Researcher: How does a nanobody grip a surface where exposed strand backbone, greasy side chains and charged groups lie side by side? That is the problem posed by the double-stranded RNA-binding domain of ribonuclease 3 from Dehalococcoides mccartyi.

The target sequence: DYKSRLQELIQAQLQLTPRYRITNFSGPEHNRLFIAEVYAEDRVFAEGSGRSKKEAETNAAKVALQQFEN

The starting nanobody: QVQLQESGGGLVQAGGSLRLSCAASGITISLAIAAWYRQTPGKQRERIAIITTDGMTQYVDSVKGRFTISRDDAKNTMYLQMNSLIPEDTAVYYCNLRGSLRGKLENFWGRGTQVTVSS

Here is the predicted structure of the unmutated complex.
Amino acid sequence: DYKSRLQELIQAQLQLTPRYRITNFSGPEHNRLFIAEVYAEDRVFAEGSGRSKKEAETNAAKVALQQFEN
Amino acid sequence: QVQLQESGGGLVQAGGSLRLSCAASGITISLAIAAWYRQTPGKQRERIAIITTDGMTQYVDSVKGRFTISRDDAKNTMYLQMNSLIPEDTAVYYCNLRGSLRGKLENFWGRGTQVTVSS
């Protein structure tokens, strides 16, 4: 679970709790693109995209994890 | 030291084609949301095509069916194939990457390349 893993890493390394927000969506109802940001305070760690809000948020967490696991 | 280098712009007659390239260094293009924007004098810069990390694409109506965004992950380069060009496509075209660097989401822009479509 990428969101849970990211929360553990960000809390351990930065003592922050990541939050998610949808920053854009576009396209027709049956083929909609969502873009999500994962952030804490005024720092945005990553963004992700998907065909649902949940998928976009999960993908944002996945991208952020790559930055912190390295 | 992220650098984006556009190429492929120039003068072309209406009905013609151009292929723009954006070579990226200092950031992995497949881990970023990539886009092409264009700007004409006196107007706001407009995003005309987007390709996500998982390869989903979207286009504004004015270019849909004529332009195709793509990327070559091995060359760390994205492209815009522009077919059936019309004078209204005349603009400076910019590549844009939105990606994480050192744990922070950043916007990166190229310098732009002029495309001029003559009738």

Modeller: It has to cover the grease while finding partners for the polar groups it buries. All structures and outcomes here are computed, and none is measured. Numbering runs sequentially along each chain, without an antibody scheme. Each variant is compared with the parent, the best design so far.

Researcher: In the binder, L31 grazes target V63 and Q66, while R98 forms salt bridges with target E37 and E47. Is L31Y+R98H something I'd regret ordering?

Modeller: Probably; predicted binding gets worse, so the parent stays. Y31 lies against target V63, Q66 and Q67 and hydrogen-bonds to N70, but H98 keeps only a hydrogen bond to E47. The pose shifts and CDR3 trades backbone contacts, which may outweigh the tyrosine's gains.

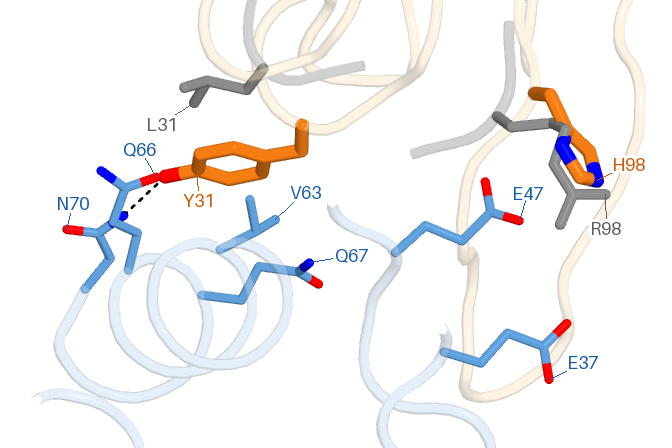
L31Y+R98H beside target E37, E47, V63, Q66 and N70, with old side chains gray, new ones orange and target residues blue. Each close-up shows one of several predicted models, with close polar atoms joined by dashes; the discussion ignores those that don't recur across predictions.

Researcher: M56, in CDR2, rests against target N31, L33 and R51. Does M56F improve complementarity?

Modeller: No, predicted binding worsens, and the change is dropped. No reliable pose emerges, so I can only guess that a rigid, wholly nonpolar ring suits this partly polar patch less than flexible methionine.

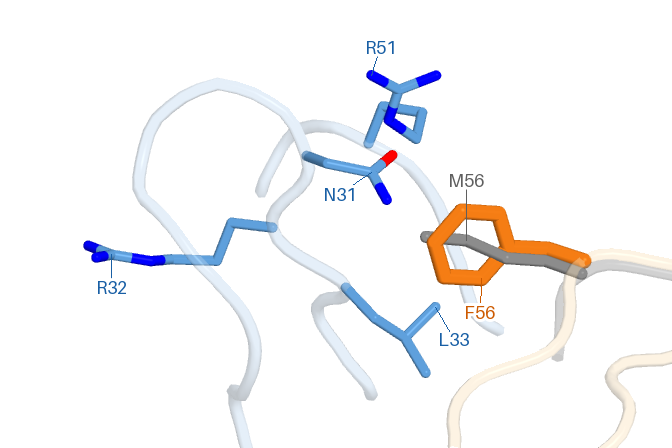
M56F near target N31, L33 and R51.

Researcher: Binder L31 only brushes the target's helix, and D54 in CDR2 sits near the like charge of target E55. Does L31Y+D54E undermine what the parent does well?

Modeller: No, it is predicted to build on it, and becomes the parent. Y31 still only brushes the helix, while E54 lightly touches target S49 and N59. The longer side chain may move its charge away from E55, though the changes aren't separated.

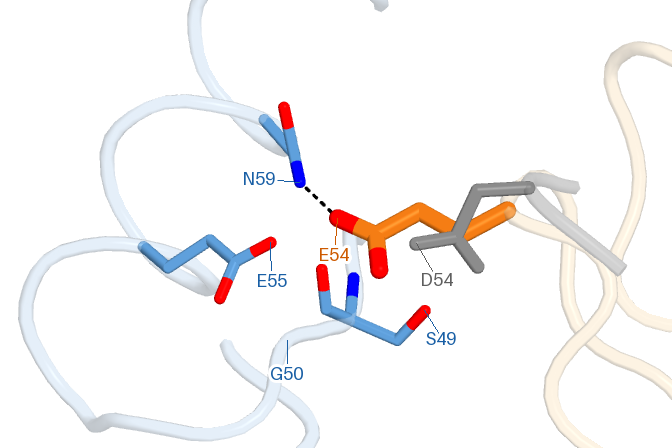
D54E near target S49, E55 and N59.

Researcher: Binder M56 now contacts target L33, G50 and R51. In CDR3, S100 hydrogen-bonds to the target's F45 backbone and meets Q67, which L101 skims. Would M56S+S100A+L101R be a step backward?

Modeller: Yes, predicted binding worsens sharply, and we keep the parent. The pose is uncertain. Serine covers less surface and alanine cannot make the side-chain hydrogen bond, but neither can be singled out.

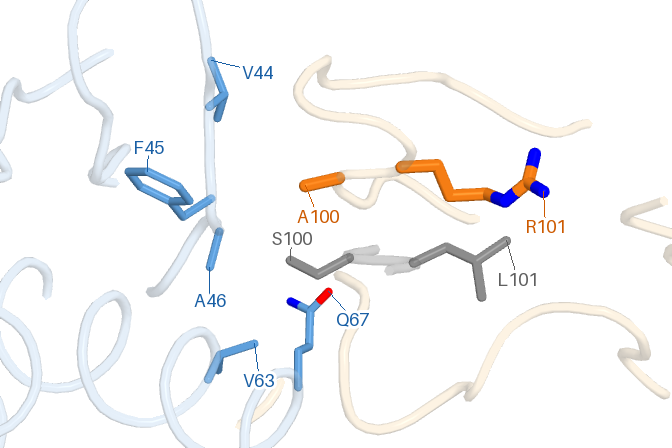
S100A and L101R near target V44, F45 and Q67.

Researcher: K104 in CDR3 hardly reaches target V44 and F45. If we swap in K104F, does the binder hold on any differently?

Modeller: Yes, it loses hold in the prediction, so lysine stays. The ring settles against target R43, and that contact doesn't explain the decline.

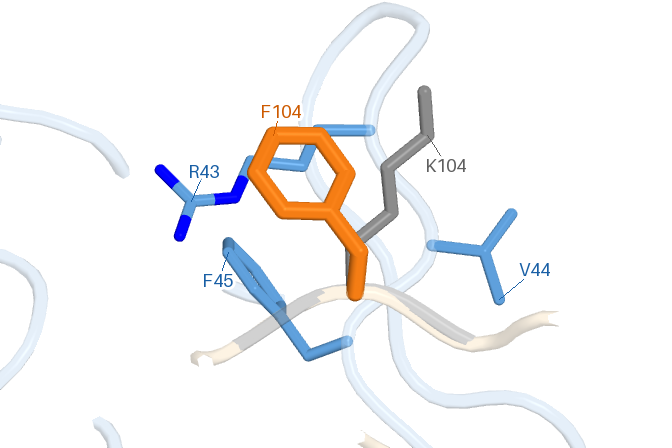
K104F near target R43, V44 and F45.

Researcher: Binder M56 covers target L33, G50 and R51, S100 bonds to the F45 backbone, and K104 grazes V44 and F45. Would I regret ordering M56K+S100L+K104I?

Modeller: Probably; predicted binding gets much worse, with no trustworthy pose, and the parent stands. Lysine near target R51 could be repelled, and leucine gives up the serine's hydrogen bond.

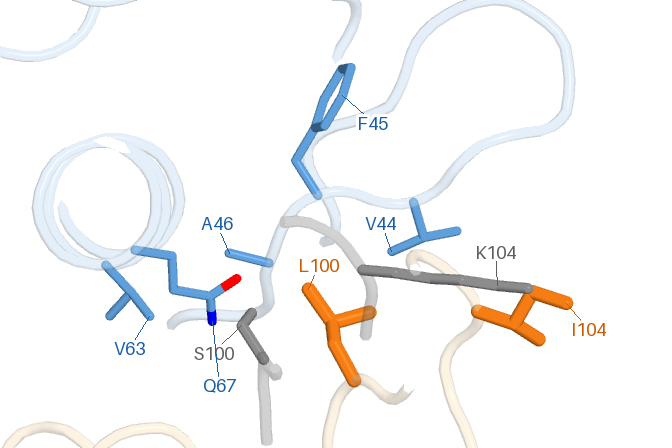
S100L and K104I near target V44, F45 and Q67.

Researcher: Binder I33, in CDR1, leans on target I35 and E47. Binder M56 and Q58 share target L33, and Q58 hydrogen-bonds to S26 and the N31 backbone. Does I33L+M56T+Q58N improve complementarity?

Modeller: No, predicted binding falls steeply, so it is discarded. Without a dependable pose, I can only suggest that the shorter threonine and asparagine fall short of their partners.

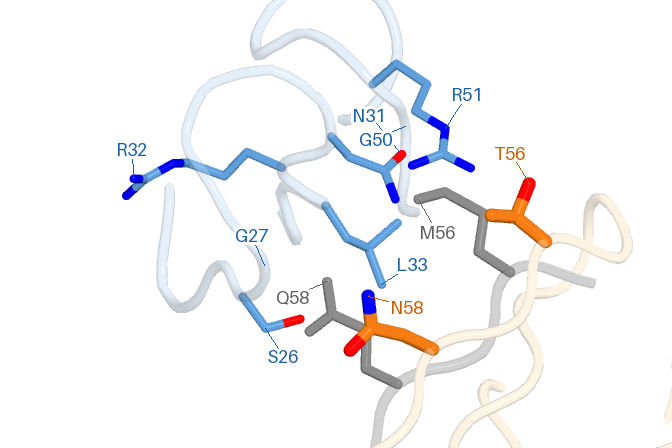
Q58N and M56T near target S26, N31, L33 and R51.

Researcher: In CDR2, T52 touches target L33 and hydrogen-bonds to S49, T57 skims N31, and Q58 bonds to S26 and N31. Does T52L+T57Q+Q58H undermine the parent's grip?

Modeller: Yes, badly, in the prediction, and none is kept. The binder finds no convincing placement. Losing the threonine hydroxyl and glutamine amide together plausibly removes polar anchors.

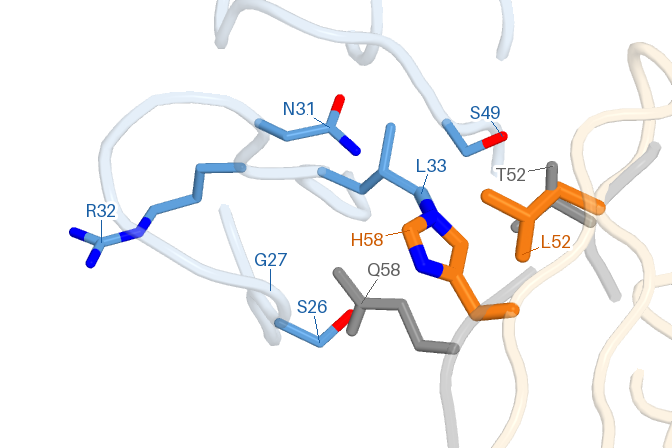
Q58H and T52L near target S26, N31, L33 and S49.

Researcher: Binder Q58 bonds to target S26, R98 pairs with E37 and E47, and L105 in CDR3 lies across E37, V44, A46 and E47, with a backbone bond to V44. Would Q58D+R98H+L105E be a step backward?

Modeller: Yes, a large predicted one, so the parent remains. The pose is unresolved, but adding a carboxylate beside the target's glutamates while removing arginine would invite repulsion.

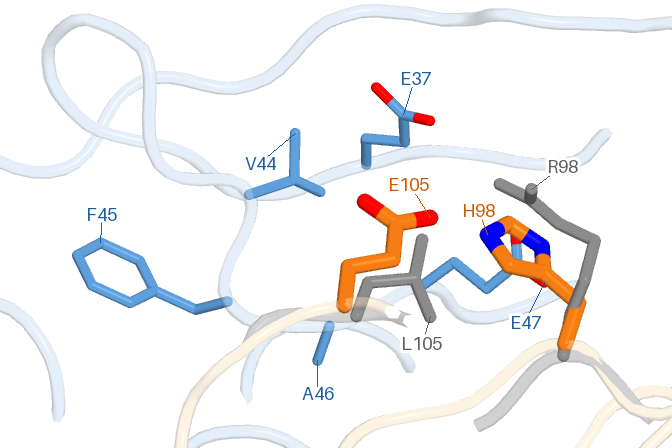
L105E and R98H, laid onto the parent's pose, near target E37, V44 and E47.

Researcher: Binder R98 still has its salt bridges to target E37 and E47. With R98H alone, does the binder hold on differently?

Modeller: Yes, it is predicted to hold on better, and this is the new parent. H98 hydrogen-bonds to target E47. CDR3 loses some contacts, but binder Y31 now settles onto target V63 and Q67 and bonds to N70. Perhaps the smaller residue lets the binder reseat. Y31 with H98 fared worse when the binder had D54, so E54 appears to matter to this combination.

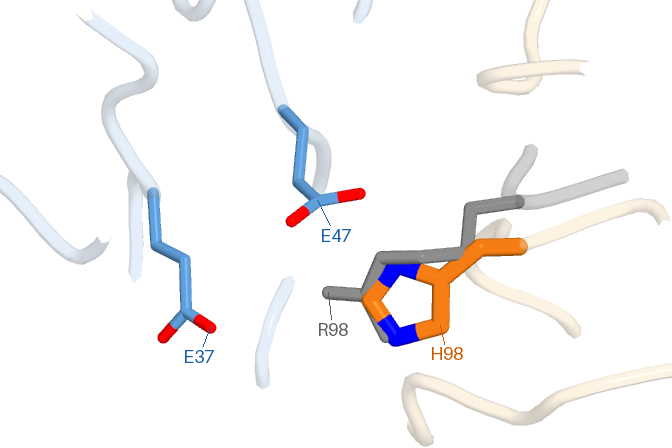
R98H near target E37 and E47.

Researcher: In CDR2, T53 touches target V63, and M56 spans L33 and S49 through R51. Binder S100 now bonds to the target's V44 backbone. Is T53Q+M56Y+S100V something I'd regret ordering?

Modeller: No, it improves predicted binding, and all three carry forward. Q53 keeps target V63 and adds a hydrogen bond to the E47 backbone. V100 nestles against target V44, F45 and A46. Y56 covers methionine's patch and bonds to target E55. That hydroxyl may be what phenylalanine lacked, though the parent differs and the credit is shared.

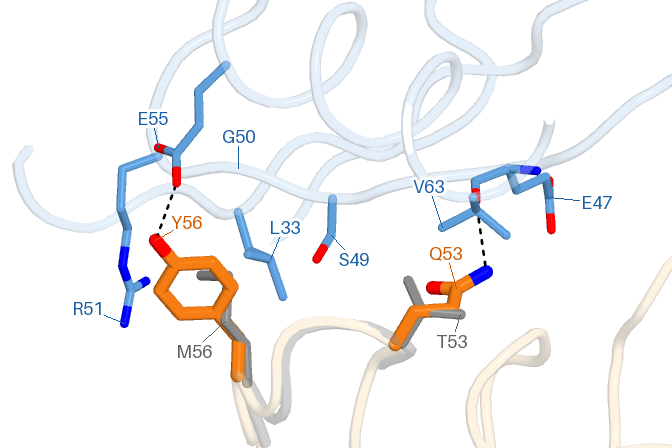
M56Y and T53Q near target L33, E47, R51, E55 and V63.

Researcher: Binder Y31 lies along the helix, bonded to target N70. E54 contacts target G48 and N59 and hydrogen-bonds to S49, and L105 covers E37, V44 and E47. Does Y31F+E54R+L105S improve complementarity?

Modeller: No, predicted binding is far weaker, and the parent stays. F31 keeps the packing but loses the bond to target N70. R54 gives up target S49 and approaches the positive K62, while binder Y56 loses some packing. S105 bonds to target E37 and E47, apparently without compensating.

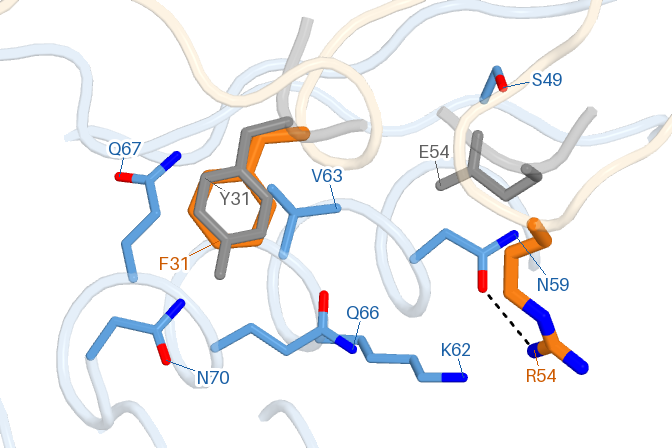
Y31F and E54R near target S49, N59, K62, Q66 and N70.

Researcher: Binder I50 in CDR2 just reaches target L33. In CDR3, G103 pairs backbone to backbone with target V44, and L105 contacts E37, V44 and E47. Does I50F+G103Y+L105M undermine any of that?

Modeller: No, it builds on the parent in the prediction and replaces it. F50 presses on target L33, and Y103 lies against R43 and F45 while preserving the backbone pairing. M105 retains only target E47, and binder Y31 gains a bond to the Q66 backbone. The rings probably help by covering more surface, though neither is tested alone.

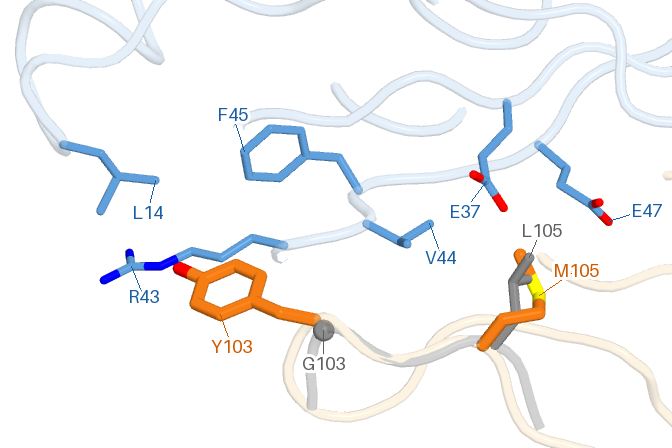
G103Y and L105M near target R43, V44, F45 and E47.

Researcher: Binder Q53 bonds to the target's E47 backbone, Y56 covers L33 and S49 through R51 and bonds to E55, and Q58 bonds to S26. Would Q53E+Y56L+Q58I be a step backward?

Modeller: Yes, predicted binding worsens greatly, so we leave these out. L56 reaches only target R51, and I58 scarcely meets L33. E53 bonds to target S49 and binder E54 gains a salt bridge with K62, but these seem not to repay the lost packing and hydrogen bonds.

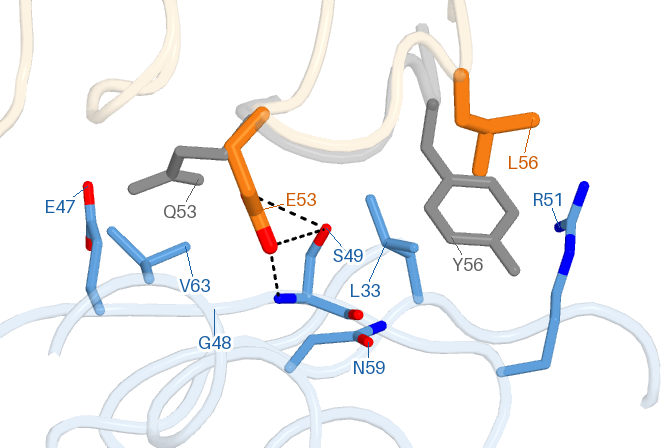
Q53E and Y56L near target L33, E47, S49, R51 and V63.

Researcher: Binder E54 bonds to target S49, V100 sits on V44 through A46, and M105 touches E47. With E54D+V100I+M105V, does the hold change?

Modeller: Yes, its predicted hold is much poorer, and the parent is retained. I100 extends to target E47, and V105 moves to V44. D54 bonds to target N59 but loses S49 and sits near E55 again. That fits a need for glutamate's reach without proving it.

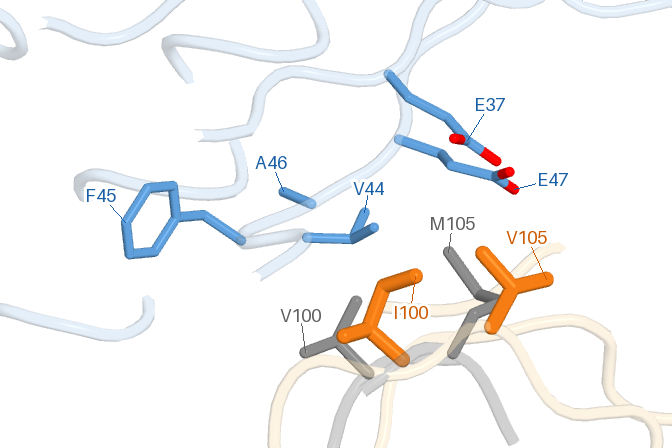
V100I and M105V near target V44, F45, A46 and E47.

Researcher: Binder I33 rests on target I35. Would I regret ordering I33W?

Modeller: Probably; predicted binding gets far worse, so isoleucine stays. Tryptophan keeps target I35 and bonds to E47, yet binder Y31 loses its bond to the Q66 backbone and Q58 lifts off target L33. The bulky ring may wedge the surfaces apart.

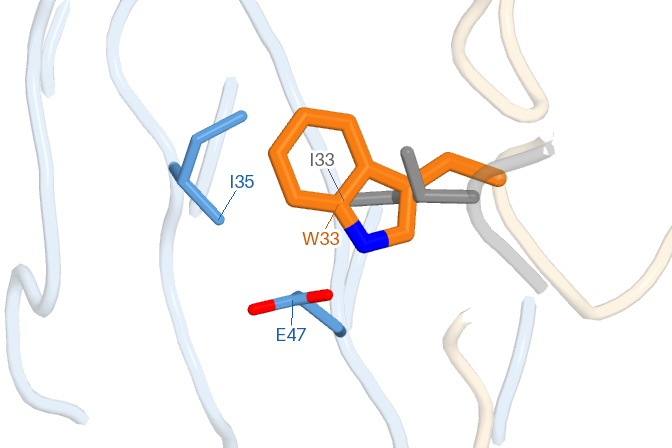
I33W near target I35 and E47.

Researcher: Which design comes out best overall?

Modeller: The one carrying L31Y+I50F+T53Q+D54E+M56Y+R98H+S100V+G103Y+L105M. It is predicted to bind far better than the start, with a confidently modelled interface.

Its sequence: QVQLQESGGGLVQAGGSLRLSCAASGITISYAIAAWYRQTPGKQRERIAFITQEGYTQYVDSVKGRFTISRDDAKNTMYLQMNSLIPEDTAVYYCNLHGVLRYKMENFWGRGTQVTVSS

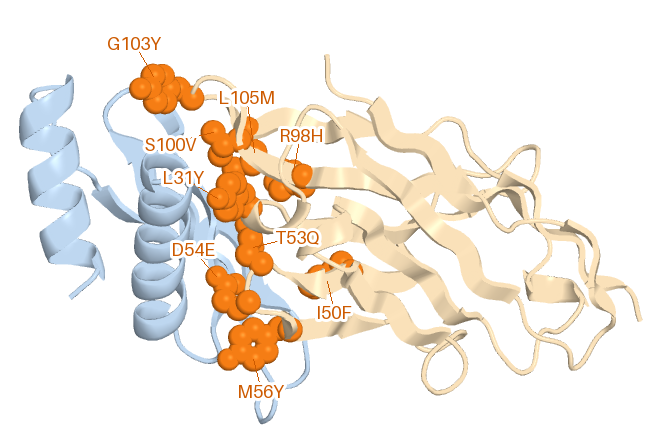
The final complex, with the target pale blue, the binder pale orange and side chains that differ from the start as orange spheres.

Researcher: So what does this target want from a binder?

Modeller: The predictions favor side chains that both pack and hydrogen-bond. Binder Y31 does this on the target's helix and N70, and Y56 between L33, R51 and E55. In CDR2, they favor T52 and E54 bonding to target S49, glutamines at 53 and 58 reaching the E47 backbone and S26, and F50 on L33. In CDR3, they favor histidine at 98 with E54 present, compact valine at 100, tyrosine at 103 with its backbone paired to target V44, and a nonpolar residue such as methionine at 105.

They disfavor tryptophan at binder position 33 and phenylalanine at 104, as well as phenylalanine at 56 in the starting design. Less certainly, since these changes come in groups, they argue against shrinking 56, replacing Q58, and placing like charges near target E37, E47, E55 or K62.